The starting design is an antibody Fv that sits against a largely helical surface of an OsmC-like protein from Bacillales.

Target: MAHLKTVWNGSTKGNGTITGDKMDTPIAIPTVSGGSGDGANPTDLLAASAASCYAMTLIALTAARNLPVIGLVMTTEAVNSKDKGLKIIHYPEVSLPESATEEEIKFVERAFNTADMGCHIGNLLKRADAEIKIEGKISLE

Starting design: VH: EVQLVQSGAEVKKPGESLKISCKASGYSFTSYWIGWVRQMPGKGLEWMGIIVPRESKTRYSPSFQGQVTISADKSISTAYLQWSSLKASDTAMYYCARVDTLSEFSDYWGQGTLVTVSS VL: DIQMTQSPSSLSASVGDRVTITCQASQDILFFLNWYQQKPGKAPKLLIYDAFHLHTGVPSRFSGSGSGTDFTLTISSLQPEDIATYYCQQTADTDNLTFGQGTKVEIK

Co-folded model of the target and the binder:
Amino acid sequence: MAHLKTVWNGSTKGNGTITGDKMDTPIAIPTVSGGSGDGANPTDLLAASAASCYAMTLIALTAARNLPVIGLVMTTEAVNSKDKGLKIIHYPEVSLPESATEEEIKFVERAFNTADMGCHIGNLLKRADAEIKIEGKISLE
Amino acid sequence: EVQLVQSGAEVKKPGESLKISCKASGYSFTSYWIGWVRQMPGKGLEWMGIIVPRESKTRYSPSFQGQVTISADKSISTAYLQWSSLKASDTAMYYCARVDTLSEFSDYWGQGTLVTVSS
Amino acid sequence: DIQMTQSPSSLSASVGDRVTITCQASQDILFFLNWYQQKPGKAPKLLIYDAFHLHTGVPSRFSGSGSGTDFTLTISSLQPEDIATYYCQQTADTDNLTFGQGTKVEIK
Repeated sequence: MAHLKTVWNGSTKGNGTITGDKMDTPIAIPTVSGGSGDGANPTDLLAASAASCYAMTLIALTAARNLPVIGLVMTTEAVNSKDKGLKIIHYPEVSLPESATEEEIKFVERAFNTADMGCHIGNLLKRADAEIKIEGKISLE
Repeated sequence: EVQLVQSGAEVKKPGESLKISCKASGYSFTSYWIGWVRQMPGKGLEWMGIIVPRESKTRYSPSFQGQVTISADKSISTAYLQWSSLKASDTAMYYCARVDTLSEFSDYWGQGTLVTVSS
Repeated sequence: DIQMTQSPSSLSASVGDRVTITCQASQDILFFLNWYQQKPGKAPKLLIYDAFHLHTGVPSRFSGSGSGTDFTLTISSLQPEDIATYYCQQTADTDNLTFGQGTKVEIK
């Protein structure tokens, strides 16, 4: 169960925070909307929720089959517009050792899509007509 | 072109031994597992166990542990299912299947071997 | 052991109907669930693996969804050749790849 407290100081150019047991996030109205821009806006927070769900789902999937994942680095781009809605692109990069087998590499390639199809937050956003795209990459180290 | 061809139907009496075969072709035999599935007359599918041919390792369903022996001969790309002493309740269709090593789906199946055990 | 329970045990539907078959696991299996089709007198055939992925050559009217403990196989428009028994199989327990009891689909 999530318990969050939102505090806002000042007018539209002011700043706020969202705090909880495991969260402490500055928030602000973006400069293009007349705010200070000195904090996360709602689209940033929505994208962060989608990104964390996807990344955790992908890691759980590979861990369950004992894939030799060295690490995951992911960037996420999100744009929310009135006429086209929310669009999110995840760029996950999974690192495997040079010794990774062809079967393991193919599994990770499928896992990029499996994680997208199985991500609960991503699926919630898709039901609200968000577009989510995955641009996965595997690096051998 | 991937094929699993099983040995022919068997009619046996209780107490007799039996070894049935599953010959694989069209792929690298040691790159996949071979699983065995029982289907009793009019019933569903029951997973019996698998062999990992590369390592000659087996895993058995708890219901079949000690009841059957699964083995393979890599030199002829063949897996086996074997009973030392058949029971009337072993009357069933037995399938072999090729099993993916990571997602563990069974994508190619043998035609089945009908085993009938009656006095 | 992970037990797999399918619903319904059997169904009868018309050509063109949307058909759904459910499979429930006794514990969380993430996405490690496969679906198979077995036509009368034939060996089983893989339809879907890892909950979502359509196997090569399987018609697009078949789809899979779900995660955790609750999974669904959907046939968007039932065809006469879809008369079969359908089985789910979990692969989360790699030592005991249990099947559901099966769902028989008939045309009425």

Numbering runs sequentially along each chain. Light L30, F31 and F32 cover target T57, A60, L61, A64, R65, T114 and G118, while light F52 and H53 lie along the target helix spanning N113 to G118. Heavy L102 rests on target E103, E104 and F107, and heavy S103 hydrogen-bonds to target R110. All structures and binding effects here are computed, not measured in a laboratory.

What happens with T to A at heavy position 101 and Y to L at light position 49?

Prediction: The pair is tolerated, and the working design stays. Heavy T101 only grazes target E103, so alanine gives up little. Leucine at light 49 rests on target R110 as tyrosine does, and light D50 gains a salt bridge to that arginine.

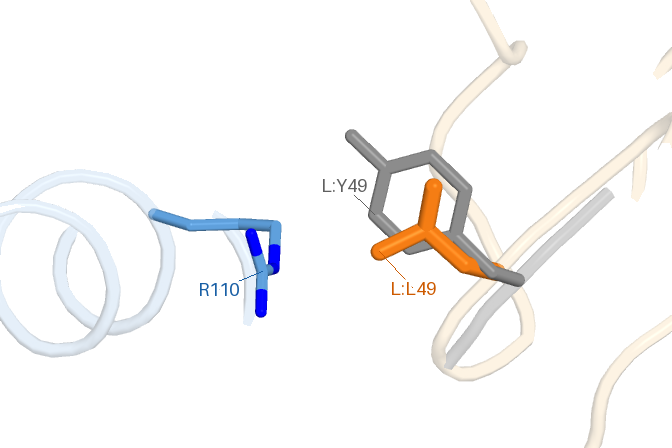
Y to L at light 49 beside target R110, with the old side chain gray, the new one orange and the target blue. Dashes in these pictures mark polar contacts in a single prediction; the discussion ignores those that don't recur across predictions.

How does F to L at both light positions 31 and 32 fare?

Prediction: The calculation strongly disfavors it. In CDR-L1, F31 covers target T57, T114 and G118, and F32 covers L61, A64 and R65. The mutant cannot be placed reliably. Smaller side chains may underfill this surface, though the two swaps cannot be judged separately here.

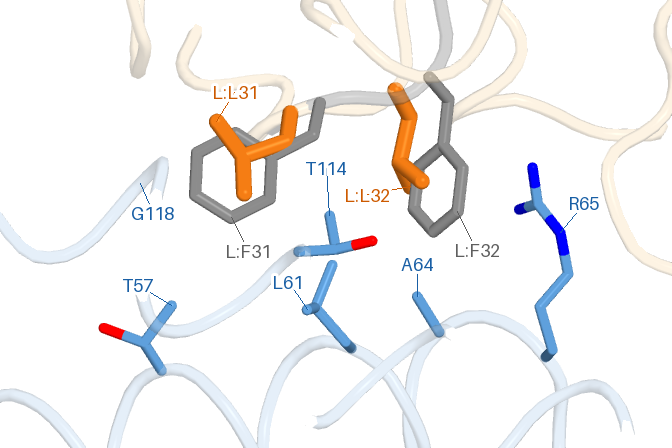
F to L at light 31 and 32, with target T57, L61, A64, R65, T114 and G118.

What about D to E at heavy position 100?

Prediction: This swap is advantageous and enters the working design. The CDR-H3 aspartate hardly reaches target R110, whereas glutamate forms a salt bridge with it. One extra methylene probably brings the same charge into range.

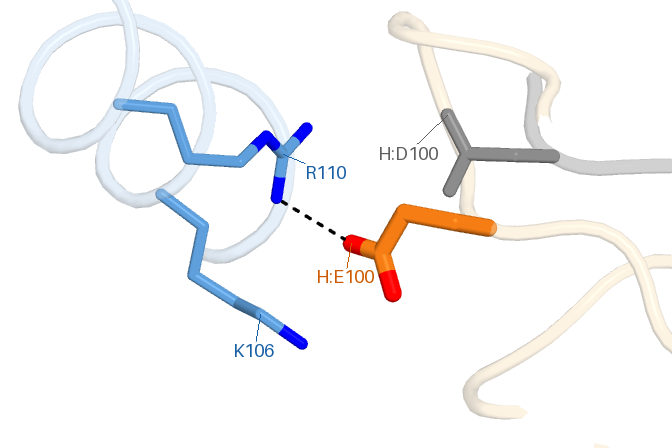
D to E at heavy 100, with target K106 and R110.

What follows from R to T at heavy position 54?

Prediction: The swap is damaging. This CDR-H2 arginine forms a salt bridge with target E103. Threonine, short and uncharged, makes no lasting contact, which likely explains the loss.

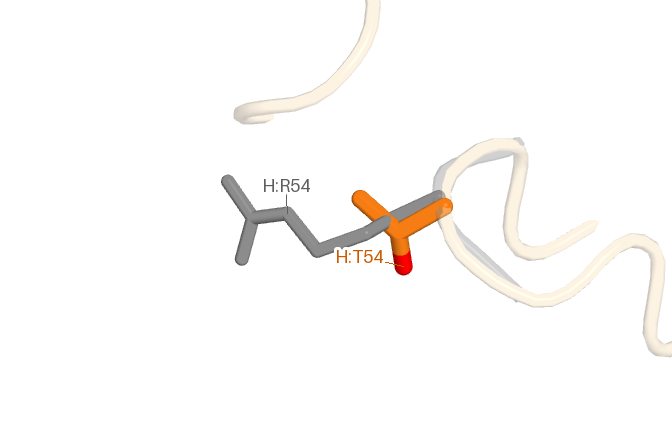
R to T at heavy 54, with the old binder overlaid on the new pose.

And Y to S at heavy position 32 with R to E at heavy position 54?

Prediction: The calculation disfavors this mutant. Serine gives up tyrosine's faint contact with target K106, and glutamate cannot pair with the acidic target E103. Heavy E100 also loses its salt bridge to target R110. The serine's share is unknown, but both replacements of R54 suggest that its positive charge matters.

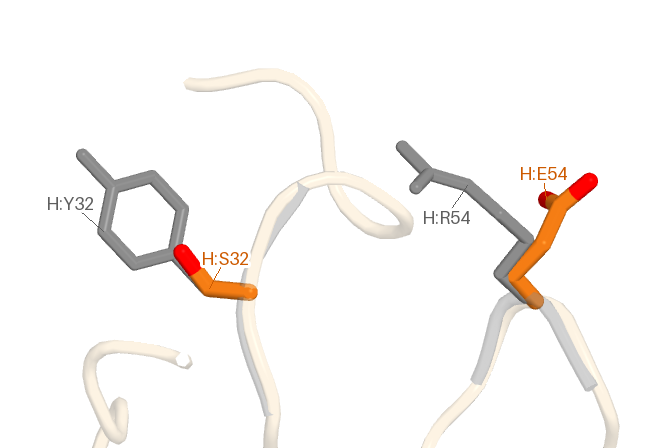
Y to S at heavy 32 and R to E at heavy 54, with the old binder overlaid on the new pose.

What comes of F to I at light position 32 and D to Y at light position 50?

Prediction: Together they are severely damaging. Light F32 nestles against target L61, A64, R65 and F107, while isoleucine merely brushes A64 and R65. Tyrosine reaches target L61, F107 and T114, where aspartate only grazes T114, but light F52 loses contact with T114. The new ring apparently cannot stand in for the old one, and may itself be disruptive.

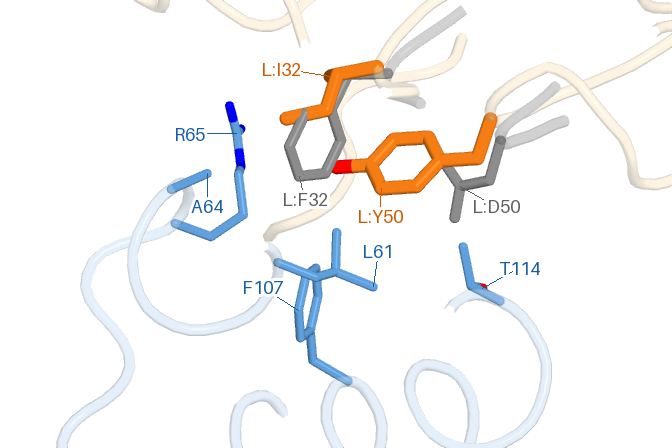
F to I at light 32 and D to Y at light 50, with target L61, A64, R65, F107 and T114.

How do L to V at heavy position 102 and T to S at light position 91 fare?

Prediction: The pair is disfavored. Valine keeps leucine's backbone hydrogen bond to target R65 and its packing on E103, E104 and F107, and now leans on R65 too. Serine preserves threonine's hydrogen bonds to R65. Light L30 slips off target A60, but new bonds appear elsewhere, so the contacts leave the decline unexplained.

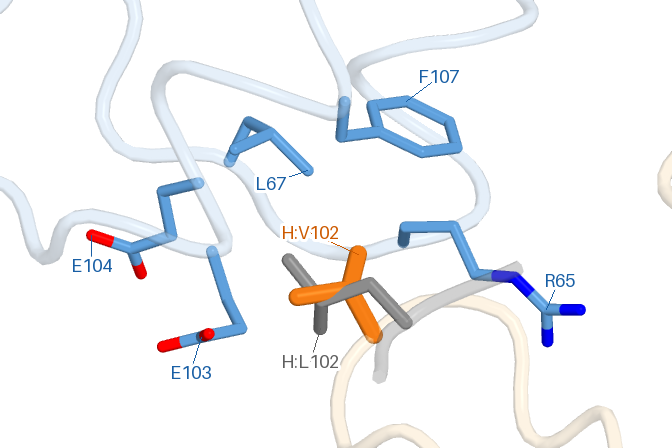
L to V at heavy 102, with target R65, L67, E103, E104 and F107.

What does A to L at light position 92 do?

Prediction: It is tolerated without gain and is not kept. This CDR-L3 alanine skims target R65, and leucine only skims A64 and R65, while light L30 loses target L61. The extra bulk seems to find little to grip.

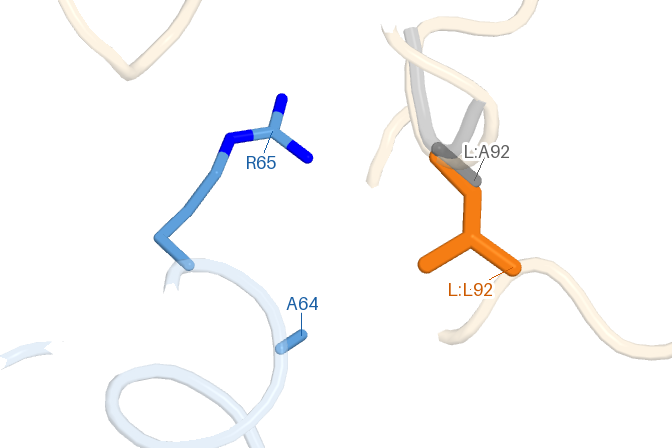
A to L at light 92, with target A64 and R65.

What about F to V at light position 52?

Prediction: The calculation heavily disfavors this swap. The CDR-L2 ring lies across target T114, M117 and G118, and with valine no dependable pose emerges. Glycine leaves a flat spot on a helix, which a broad ring probably covers better than a short, branched side chain.

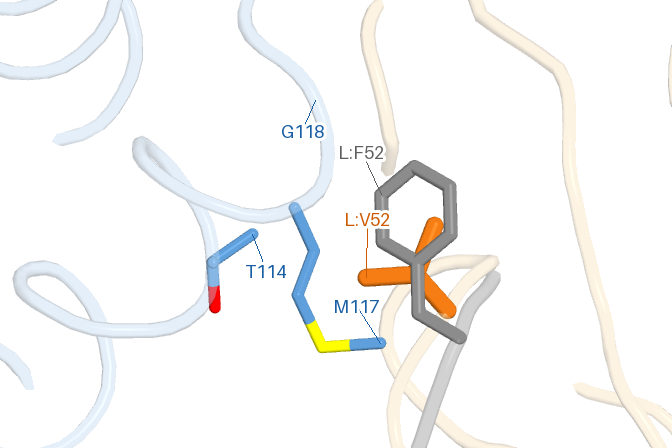
F to V at light 52, with target T114, M117 and G118.

What happens with F to W at light position 32?

Prediction: Tryptophan is very damaging. It touches the same target residues as phenylalanine, L61, A64, R65 and F107, and light D50 even gains a salt bridge to target R110. The contacts give no reason for the drop. Taken with the leucine and isoleucine mutants, it suggests a site that needs phenylalanine's particular shape.

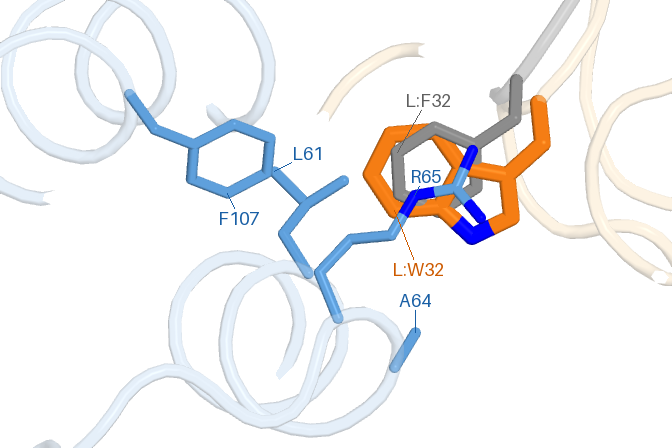
F to W at light 32, with target L61, A64, R65 and F107.

How do H to F at light position 53 and T to V at light position 91 turn out?

Prediction: The calculation favors them, and both join the working design. Phenylalanine trades histidine's hydrogen bond to target T114 for packing across N113, T114 and M117. Valine drops threonine's side-chain hydrogen bond to target R65 but keeps the backbone one. Light L30 loses target L61, and light F52 loses T114. Wider nonpolar coverage may outweigh these losses, although neither swap is tested alone.

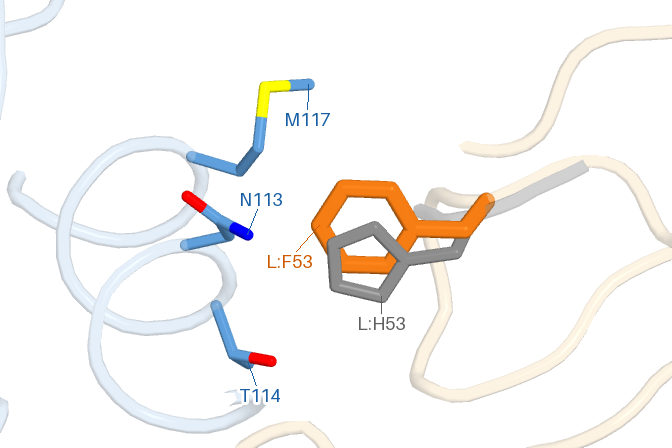
H to F at light 53, with target N113, T114 and M117.

What results from Y to R at heavy position 32, L to V at heavy position 102 and T to D at light position 94?

Prediction: The combination is strongly disfavored. Arginine exchanges a faint contact with target K106 for a salt bridge to E103, and aspartate turns packing on target R65 into a salt bridge. Valine again keeps leucine's contacts. However, heavy R54 loses target E103, and heavy E100 loses its salt bridge to K106 and its packing on R110. The new charge pairs may displace better ones. Valine, present in an earlier disfavored mutant, may also contribute.

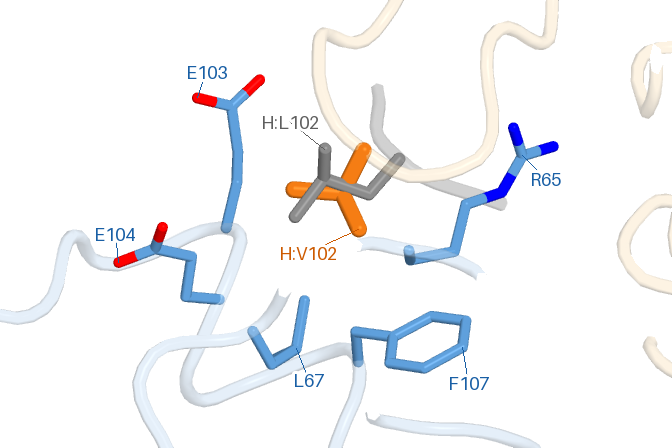
L to V at heavy 102, with target R65, L67, E103, E104 and F107.

What about three light-chain swaps, F to L at position 31, A to V at position 51 and A to Y at position 92?

Prediction: The set is advantageous and becomes part of the working design. Leucine lets go of target T57 but still covers L61, T114 and G118. Position 51 makes no lasting target contact either way. Tyrosine goes beyond alanine's glancing touch, packing on target A64 and forming a backbone hydrogen bond to R65. That is a plausible, but unisolated, source of the gain.

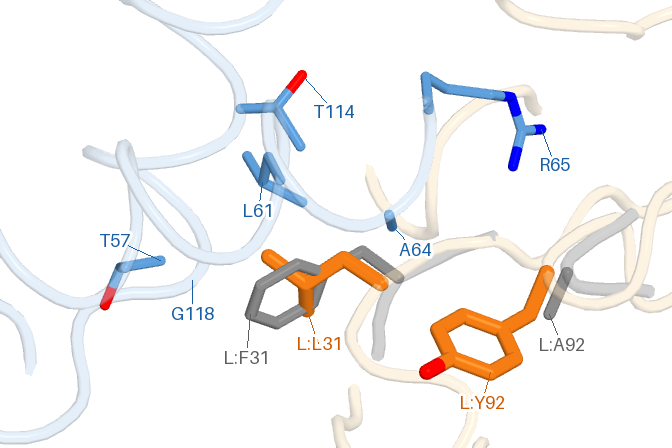
F to L at light 31 and A to Y at light 92, with target T57, L61, A64, R65, T114 and G118.

What does L back to F at light position 31 do?

Prediction: The reversal is neutral, so leucine stays. Phenylalanine covers target T114 and G118 but not L61, and light D50 loses a hydrogen bond to T114. Since either residue serves, the previous gain probably comes from light 51 or 92, and the earlier double-leucine loss from light 32.

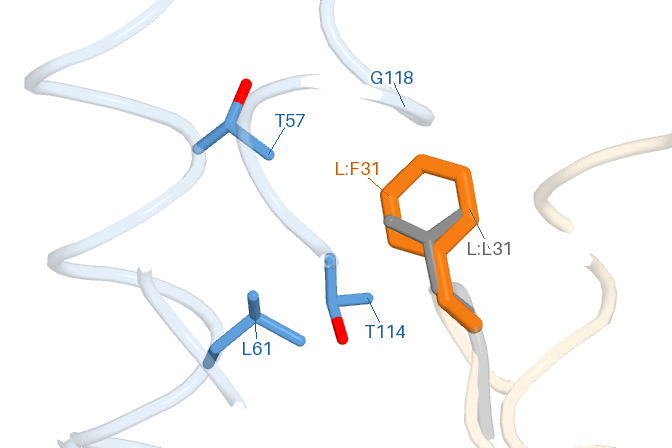
L to F at light 31, with target T57, L61, T114 and G118.

The best design overall carries heavy E100 and light L31, V51, F53, V91 and Y92. The calculation favors it by a wide margin over the start and places its interface with confidence.

Final design: VH: EVQLVQSGAEVKKPGESLKISCKASGYSFTSYWIGWVRQMPGKGLEWMGIIVPRESKTRYSPSFQGQVTISADKSISTAYLQWSSLKASDTAMYYCARVETLSEFSDYWGQGTLVTVSS VL: DIQMTQSPSSLSASVGDRVTITCQASQDILLFLNWYQQKPGKAPKLLIYDVFFLHTGVPSRFSGSGSGTDFTLTISSLQPEDIATYYCQQVYDTDNLTFGQGTKVEIK

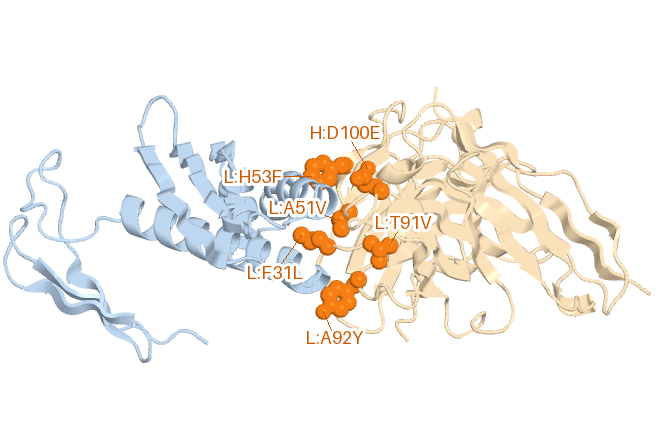
The final complex, with the target pale blue, the binder pale orange and side chains that differ from the start as orange spheres.

Against this target, the predictions favor well-fitted rings on the helices, flanked by long charged side chains. Light 32 wants phenylalanine against target L61, A64, R65 and F107, and light 52 wants its ring over M117 and G118. Light 31 accepts leucine or phenylalanine. Light F53 and Y92 extend the coverage, though each is favored only alongside other swaps. Heavy 100 prefers glutamate to reach target K106 and R110, and heavy 54 prefers arginine for E103. Target R65 is held by backbone hydrogen bonds from heavy 102, best left as leucine, and from light 91 and 92. The predictions advise against resizing light F32, shrinking light F52, removing the charge of heavy R54, or adding salt bridges at the expense of existing ones.